Researcher: The target is a pyridoxamine 5'-phosphate oxidase N-terminal domain-containing protein from Alphaproteobacteria.

Target sequence: MKHKLQQKMIDILARCMDMTIATTRSDGSPQATVVSFVHDGLLLYFGCGAGSQKAMNISRDPRVSVAMTAPYENWLEINGLSMAATAREVVLPSELTEIGRMMVQRFPQISAIQPSEAAPVKLFRVRPTIISVLDYSLGFGHTDLVKIGADDIAETLDSMRHHWLVGTSATS

Starting minibinder: RRKFLTEEEFEKALKKYADDDEMQEALKHIEKMDSKELKFLMLLFKMHIPNNNGNEKAIAVYEIILMKLRRSR

This is the structural model for those sequences.
């Protein structure tokens, strides 16, 4: 993967506050929902109600798809990402702690939620396997299709914060 | 439902996990957090714990967060 495309992916992720995530219902039909997310390099994280349809879908089938578009003023500035990915529930305390820090940094208003309003949630790590990079500044409709391997993920992560990913290569 | 740890309980919890790399990494992150971050982190762990059916480590982190919030007042 070229460092230039990798940096473009990171730049787009940094500018998008929401993403659409598609999951598979028990009957095979898709469910698409918009969620707020945070990211660490190319790894994405989001939370949802523990009993939500998307949480149940992911528990049954971890394959997901993600789409996002960065803000633009004209069509030649259109840029965004489309992803094939897998979603896994985050359970390790160190990963939960880092996600919490990232969430407060990206969405400071989240600190106003009261404990009495708390309901059970699940947090998911979304690990892309294919990213399509949309960049209309290179031509109307221009896209680059990039396969994302474990090394590509590792290159974008903060090495001090990714101890929980040791042993979670392509096989997980 | 857990209440604030005593100082002795807090020190015992820290000793219990002294050789646990996962817990030490979590505690290192917590040490760098301000009160807004700690308050949200407390809420996040509270909401997460029911899904893990008594995950001892998650409960311990939750209790440590509560103690750190108490100390910062």
């Amino acid at each position: 993967m070229k460092h230039k495309l990798q940096q473009k992916m990171i730049d787009i992720l940094a500018r998008c506050m929401d993403m659409t995530i598609a999951t598979t219902r028990s009957d095979g039909s898709p469910q698409a929902t918009v969620v707020s997310f945070v990211h660490d390099g190319l790894l994405l994280y989001f939370g949802c109600g523990a009993g939500s349809q998307k949480a149940m879908n992911i528990s049954r089938d971890p394959r997901v798809s993600v789409a996002m578009t960065a803000p633009y003023e004209n069509w030649l500035e259109i840029n965004g990402l489309s992803m094939a990915a897998t979603a896994r529930e985050v359970v390790l305390p160190s990963e939960l702690t880092e996600i919490g820090r990232m969430m407060v940094q990206r969405f400071p208003q989240i600190s106003a939620i009261q404990p009495s309003e708390a309901a059970p949630v699940k947090l998911f790590r979304v690990r892309p396997t294919i990213i399509s990079v949309l960049d209309y500044s290179l031509g109307f409709g221009h896209t680059d299709l990039v396969k994302i391997g474990a090394d590509d993920i590792a290159e974008t992560l903060d090495s001090m914060r990714h101890h929980w990913l040791v042993g979670t290569s392509a096989t997980s | 439902r857990r209440k604030f740890l005593t100082e002795e309980e807090f020190e015992k919890a820290l000793k219990k996990y002294a050789d646990d790399d996962e817990m030490q990494e979590a505690l290192k992150h917590i040490e760098k957090m301000d009160s807004k971050e700690l308050k949200f982190l407390m809420l996040l762990f509270k909401m997460h714990i029911p899904n893990n059916n008594g995950n001892e480590k998650a409960i311990a982190v939750y209790e440590i967060i509560l103690m750190k919030l108490r100390r910062s007042r």

Modeller: All the structures and binding effects discussed here are computed predictions, not measurements.

Researcher: What happens with F45→A in the binder's helix 3, together with L69→Y in helix 4?

Modeller: The pair is predicted to diminish binding sharply. In the parent, F45 rests against target P93 and L96, while L69 makes no lasting contact. The mutant cannot be placed reliably on the target. Removing the ring from that nonpolar patch is a plausible cause, but its effect cannot be separated from that of L69→Y.

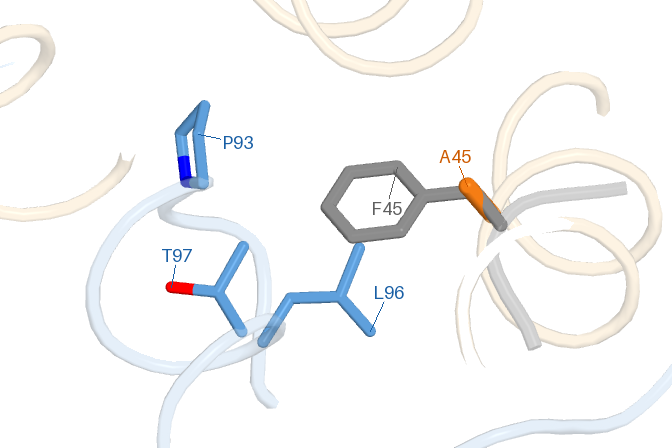
F45→A near target P93, L96 and T97, with the old side chain gray, the new one orange and target residues blue. Each close-up shows one of several predicted models, with close polar atoms joined by dashes; the discussion ignores those that don't recur across predictions.

Researcher: How about A26→G in helix 2 with K36→M in helix 3?

Modeller: Predicted binding is greatly diminished, so the starting design remains the parent. A26 sits against target P93 and S94, whereas glycine only grazes S94 and T97. Binder E22 and E25 also lose packing there. M36 keeps lysine's contact with target S111 and adds V104. Glycine may loosen helix 2, although either mutation could be responsible.

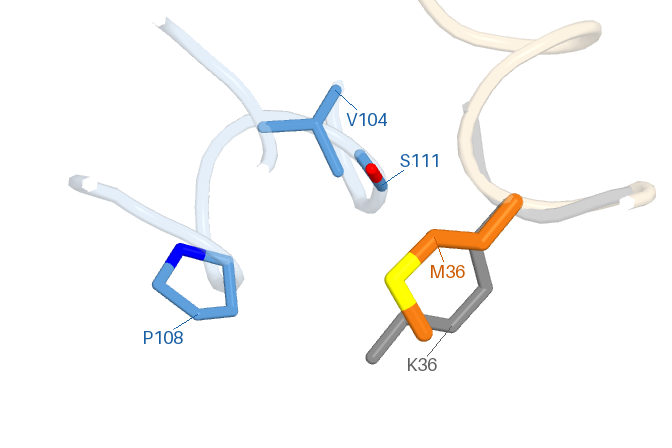
K36→M beside target V104, P108 and S111.

Researcher: What does H29→L do in helix 2?

Modeller: It is predicted to boost binding, and this mutant becomes the parent. Histidine touches target T97; leucine keeps that contact and also reaches E98. A side chain without the rigid, polar imidazole ring may settle more comfortably against this target helix.

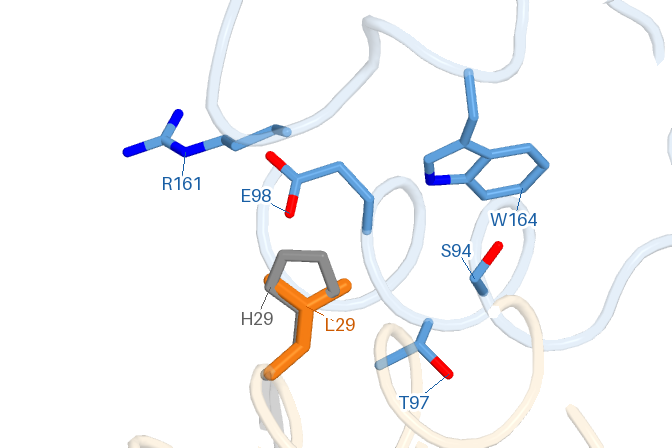
H29→L with target S94, T97, E98, R161 and W164.

Researcher: And L41→R in helix 3?

Modeller: That is predicted to diminish binding severely, so it is dropped. Leucine lies against target T97. Arginine touches both L96 and T97 and hydrogen-bonds to the latter, but binder F45 loses target P93 and L96, and binder N51 loses its bond to the target V121 backbone. Accommodating a long, charged side chain seems to disrupt the neighboring packing.

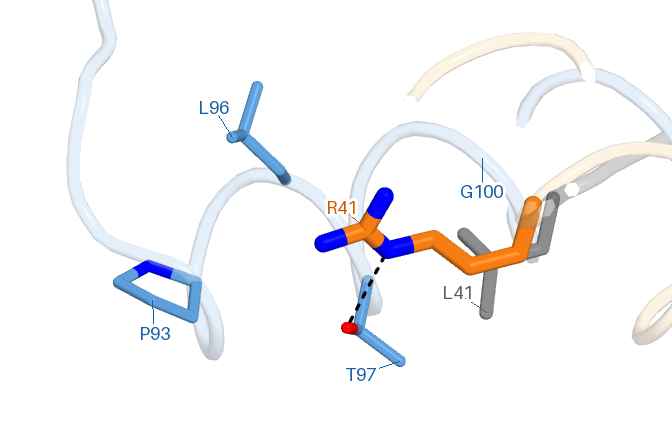
L41→R among target P93, L96, T97 and G100.

Researcher: What about L44→R, one turn along the same helix?

Modeller: Binding is predicted to diminish sharply, and L44 stays. The leucine meets target L123, while the arginine mutant has no dependable bound arrangement from which to read contacts. My inference is that a charged group is costly to bury against this hydrophobic surface.

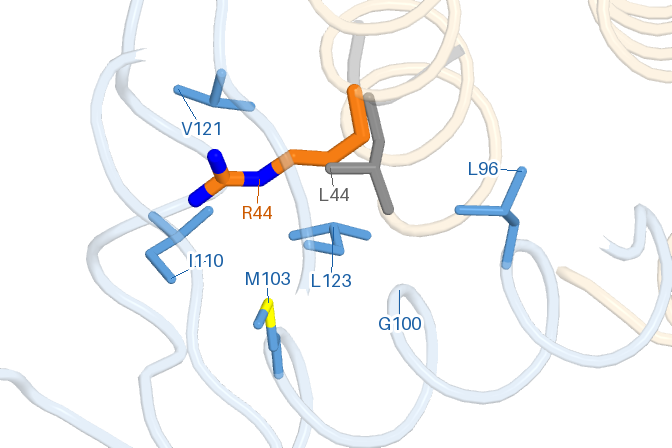
L44→R with target L96, G100, M103, I110, V121 and L123.

Researcher: How does H48→F, further along helix 3, fare?

Modeller: It boosts predicted binding and joins L29 in the parent. Both rings contact target V91 and L96, but phenylalanine has no polar nitrogens to strip of water, which probably suits these aliphatic partners. Elsewhere, binder I30 gains contact with target T97, and binder N51 loses its hydrogen bond to the target V121 backbone.

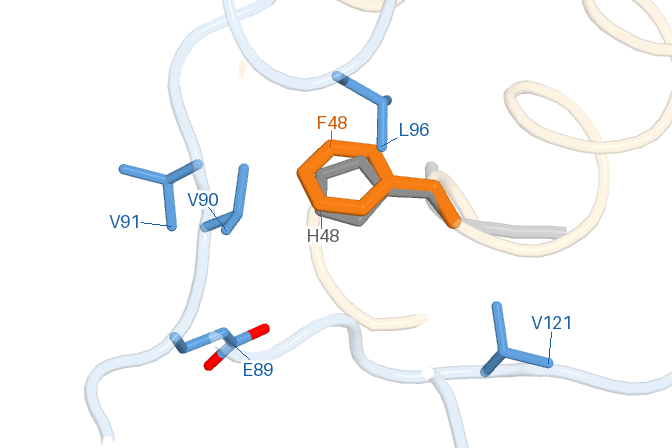
H48→F near target E89, V90, V91, L96 and V121.

Researcher: What is the effect of L44→M?

Modeller: It is predicted to diminish binding, so leucine is retained. In the current parent, L44 touches target L96 and L123. Methionine keeps both and adds G100, and binder N52 gains a hydrogen bond to target E89. However, binder I30 and F45 lose target T97 and P93, respectively. Leucine's branched shape may matter here as well as its hydrophobicity.

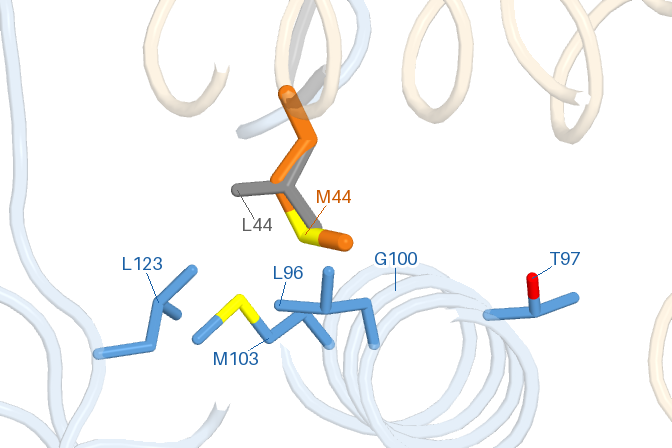
L44→M beside target L96, T97, G100, M103 and L123.

Researcher: Suppose F40→Y in helix 3 is combined with N52→D in the following loop?

Modeller: Together they diminish predicted binding, and neither is kept. F40 nestles among target G100, M103, V104 and I110, whereas tyrosine meets V104 and S111. N52 brushes target E89 and V91, while aspartate has no consistent partner. The added hydroxyl may displace the ring from its nonpolar seat, but the loop mutation could also contribute.

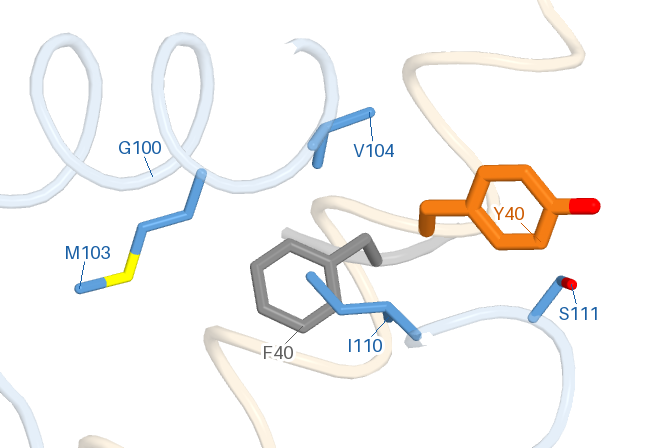
F40→Y among target G100, M103, V104, I110 and S111.

Researcher: What does F45→I do on its own?

Modeller: This mutant is predicted to diminish binding greatly and is set aside. Phenylalanine covers target P93 and L96, but isoleucine only skims L96. Despite some gains elsewhere, binder P50 loses target P120, and binder N55 loses its hydrogen bond to the target V91 backbone. The site appears to need the ring's reach and broad face.

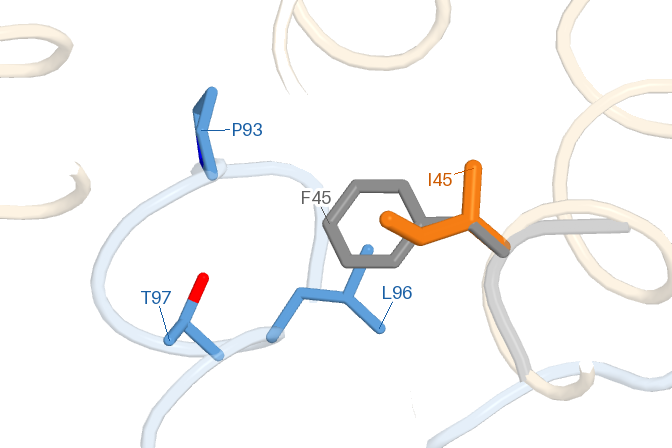
F45→I next to target P93, L96 and T97.

Researcher: And E22→D in helix 2 with L41→T in helix 3?

Modeller: The combination is predicted to boost binding, so both enter the parent. Like glutamate, D22 touches target L92 and S94 and hydrogen-bonds to the S94 side chain and backbone. It gives up target P93 but gains packing and a hydrogen bond with H163. T41 keeps leucine's contact with target T97.

Binder M23 and L44 also pick up target P93 and I99, respectively, and binder E37 bonds to target Q105. The shorter carboxylate may fit the start of the target helix well, and threonine may ease crowding, but neither can be credited alone.

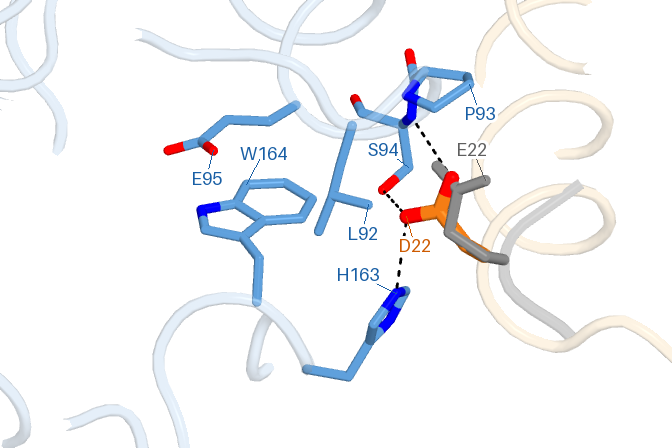
E22→D with target L92, P93, S94 and H163.

Researcher: What about N51→R, in the loop after helix 3?

Modeller: Predicted binding diminishes, and the parent stands. Asparagine lightly touches target A50 and P120, while arginine finds no stable partner. Binder P50 loses target P120, and binder N55 loses its bond to the target V91 backbone, suggesting that the mutation unsettles the loop.

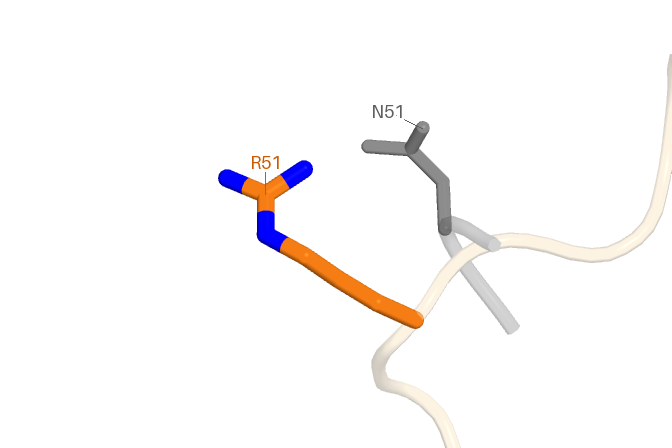
N51→R, with the old binder overlaid on the new pose and no target residue near enough to draw.

Researcher: How does M47→S in helix 3 compare?

Modeller: It is predicted to diminish binding, so M47 stays. Methionine lies against target A118 and V121, and its backbone hydrogen-bonds to that of V121. Serine still bonds to that backbone but loses the packing, and binder L43 shifts from target I113 and P115 to A118. A hydrogen bond alone apparently cannot replace the long nonpolar side chain.

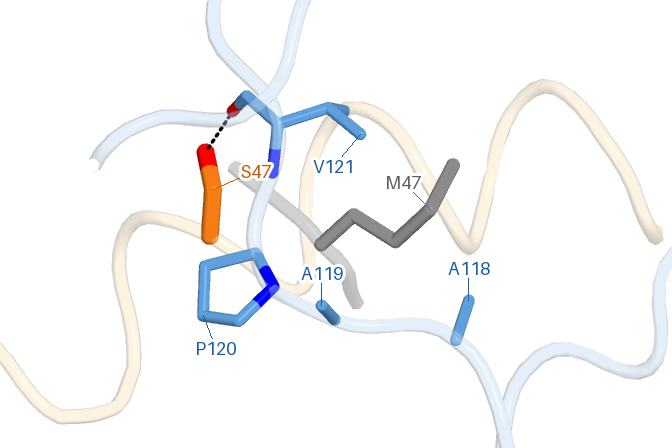
M47→S alongside target A118, A119, P120 and V121.

Researcher: What follows from I30→V in helix 2?

Modeller: Predicted binding is about the same, and the parent keeps isoleucine. Its contact with target T97 becomes marginal with the shorter valine, and binder E37 loses its hydrogen bond to target Q105. Neither interaction seems decisive.

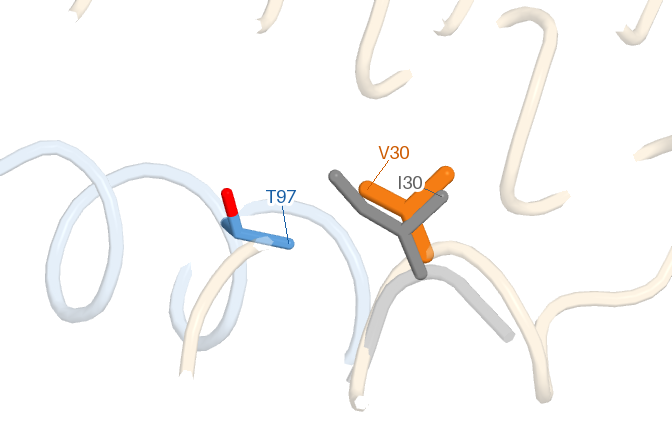
I30→V beside target T97.

Researcher: And M47→I?

Modeller: Isoleucine diminishes predicted binding and is not adopted. It still touches target V121 but lacks methionine's A118 contact and backbone hydrogen bond. Binder L43, P50 and N55 also lose interactions. Taken with serine, this suggests that the target loop favors a long, flexible, unbranched side chain.

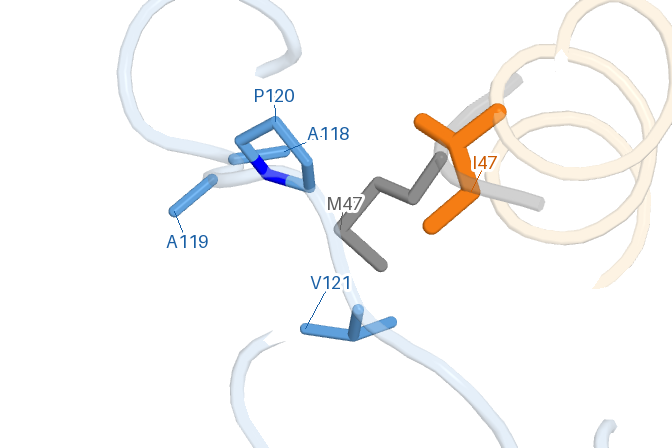
M47→I near target A118, A119, P120 and V121.

Researcher: What does reversing a charge in helix 3, with E37→K, do?

Modeller: It leaves predicted binding essentially unchanged, so E37 remains. Glutamate touches target V104 and hydrogen-bonds to Q105; lysine keeps V104 and lies against R101 instead. Both have a hydrocarbon stem that can meet the valine, which may explain why either charge is tolerated.

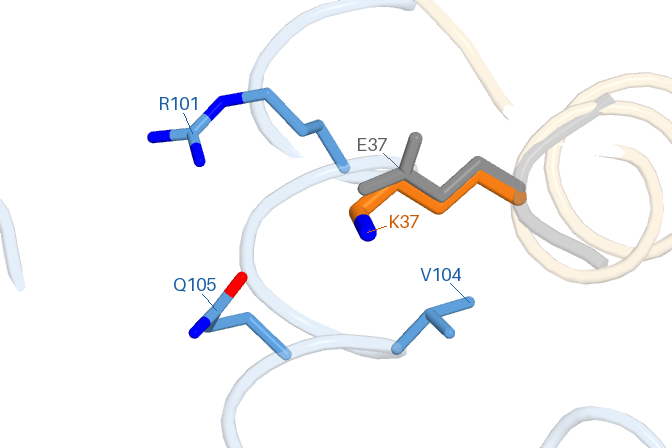
E37→K with target R101, V104 and Q105.

Researcher: How about its neighbor, K36→P?

Modeller: Little change in binding is predicted, and lysine is retained. Either residue makes only glancing contact with target V104 and S111, while binder L43 gains target A118 in the mutant. Proline often disrupts helices, but this position is near the start of helix 3, where it is probably easier to accommodate.

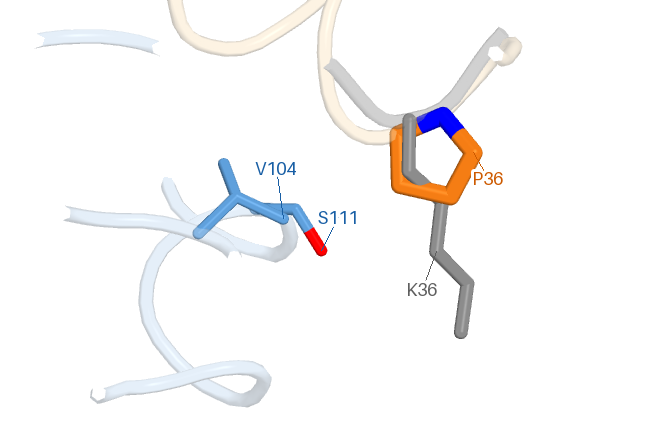
K36→P near target V104 and S111.

Researcher: What happens with L29→T in helix 2?

Modeller: Predicted binding holds roughly steady, and L29 stays. Threonine keeps the contact with target T97 but not leucine's contact with E98. Reaching E98 is therefore unlikely to explain leucine's earlier advantage by itself; replacing the histidine ring may matter more.

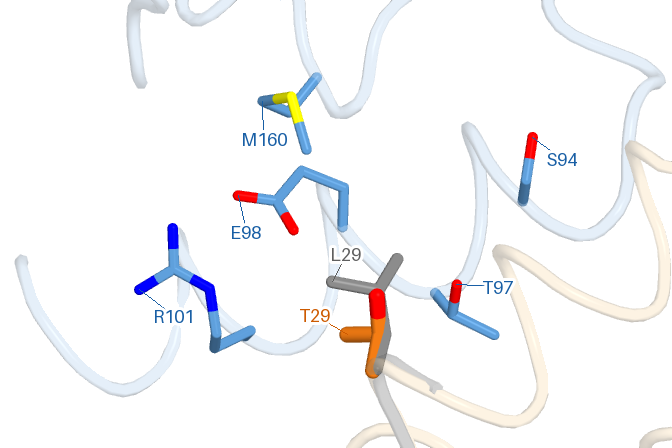
L29→T among target S94, T97, E98, R101 and M160.

Researcher: And A26→V in helix 2, paired with M47→S?

Modeller: That pair is predicted to diminish binding and is not carried forward. Valine keeps alanine's contacts with target P93 and S94. Serine loses methionine's packing and backbone bond, merely brushing target A119, P120 and V121. Since M47→S is unfavorable alone, it could account for the result, and valine's own effect remains unknown.

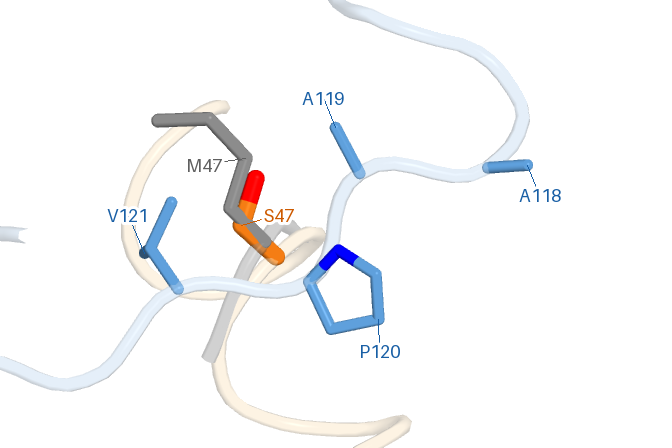
M47→S in the double mutant, with target A118, A119, P120 and V121.

Researcher: Which design comes out best overall?

Modeller: The one carrying E22→D, H29→L, L41→T and H48→F. Together these are predicted to boost binding greatly over the starting design, and the interface is modelled with confidence.

Final minibinder: RRKFLTEEEFEKALKKYADDDDMQEALKLIEKMDSKELKFTMLLFKMFIPNNNGNEKAIAVYEIILMKLRRSR

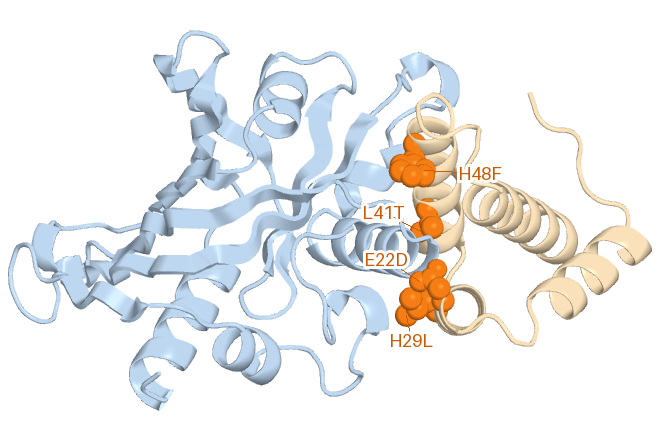
The whole final complex, with the target pale blue, the binder pale orange and side chains that differ from the start as orange spheres.

Researcher: What does this target want from a binder?

Modeller: The predictions favor a closely fitted hydrophobic face on binder helix 3. That means phenylalanine at 45 against target P93 and L96, phenylalanine at 48 against target V91 and L96, and leucine at 44 against target I99 and L123. Methionine suits 47, reaching target A118 and V121 while making a backbone hydrogen bond. F40, over target M103, V104 and I110, also looks worth keeping, though that evidence comes from a double mutant.

Around this core, they favor leucine or threonine at binder position 29, and the pairing of D22, bonded to target S94 and H163, with a compact T41. Binder positions 30, 36 and 37 tolerate the substitutions tried.

The predictions argue against arginine at binder positions 41, 44 or 51, removing the ring at 45, and shortening 47. Even swaps between hydrophobic residues at 44, 45 and 47 are expected to diminish binding, so shape appears to matter along with nonpolar character.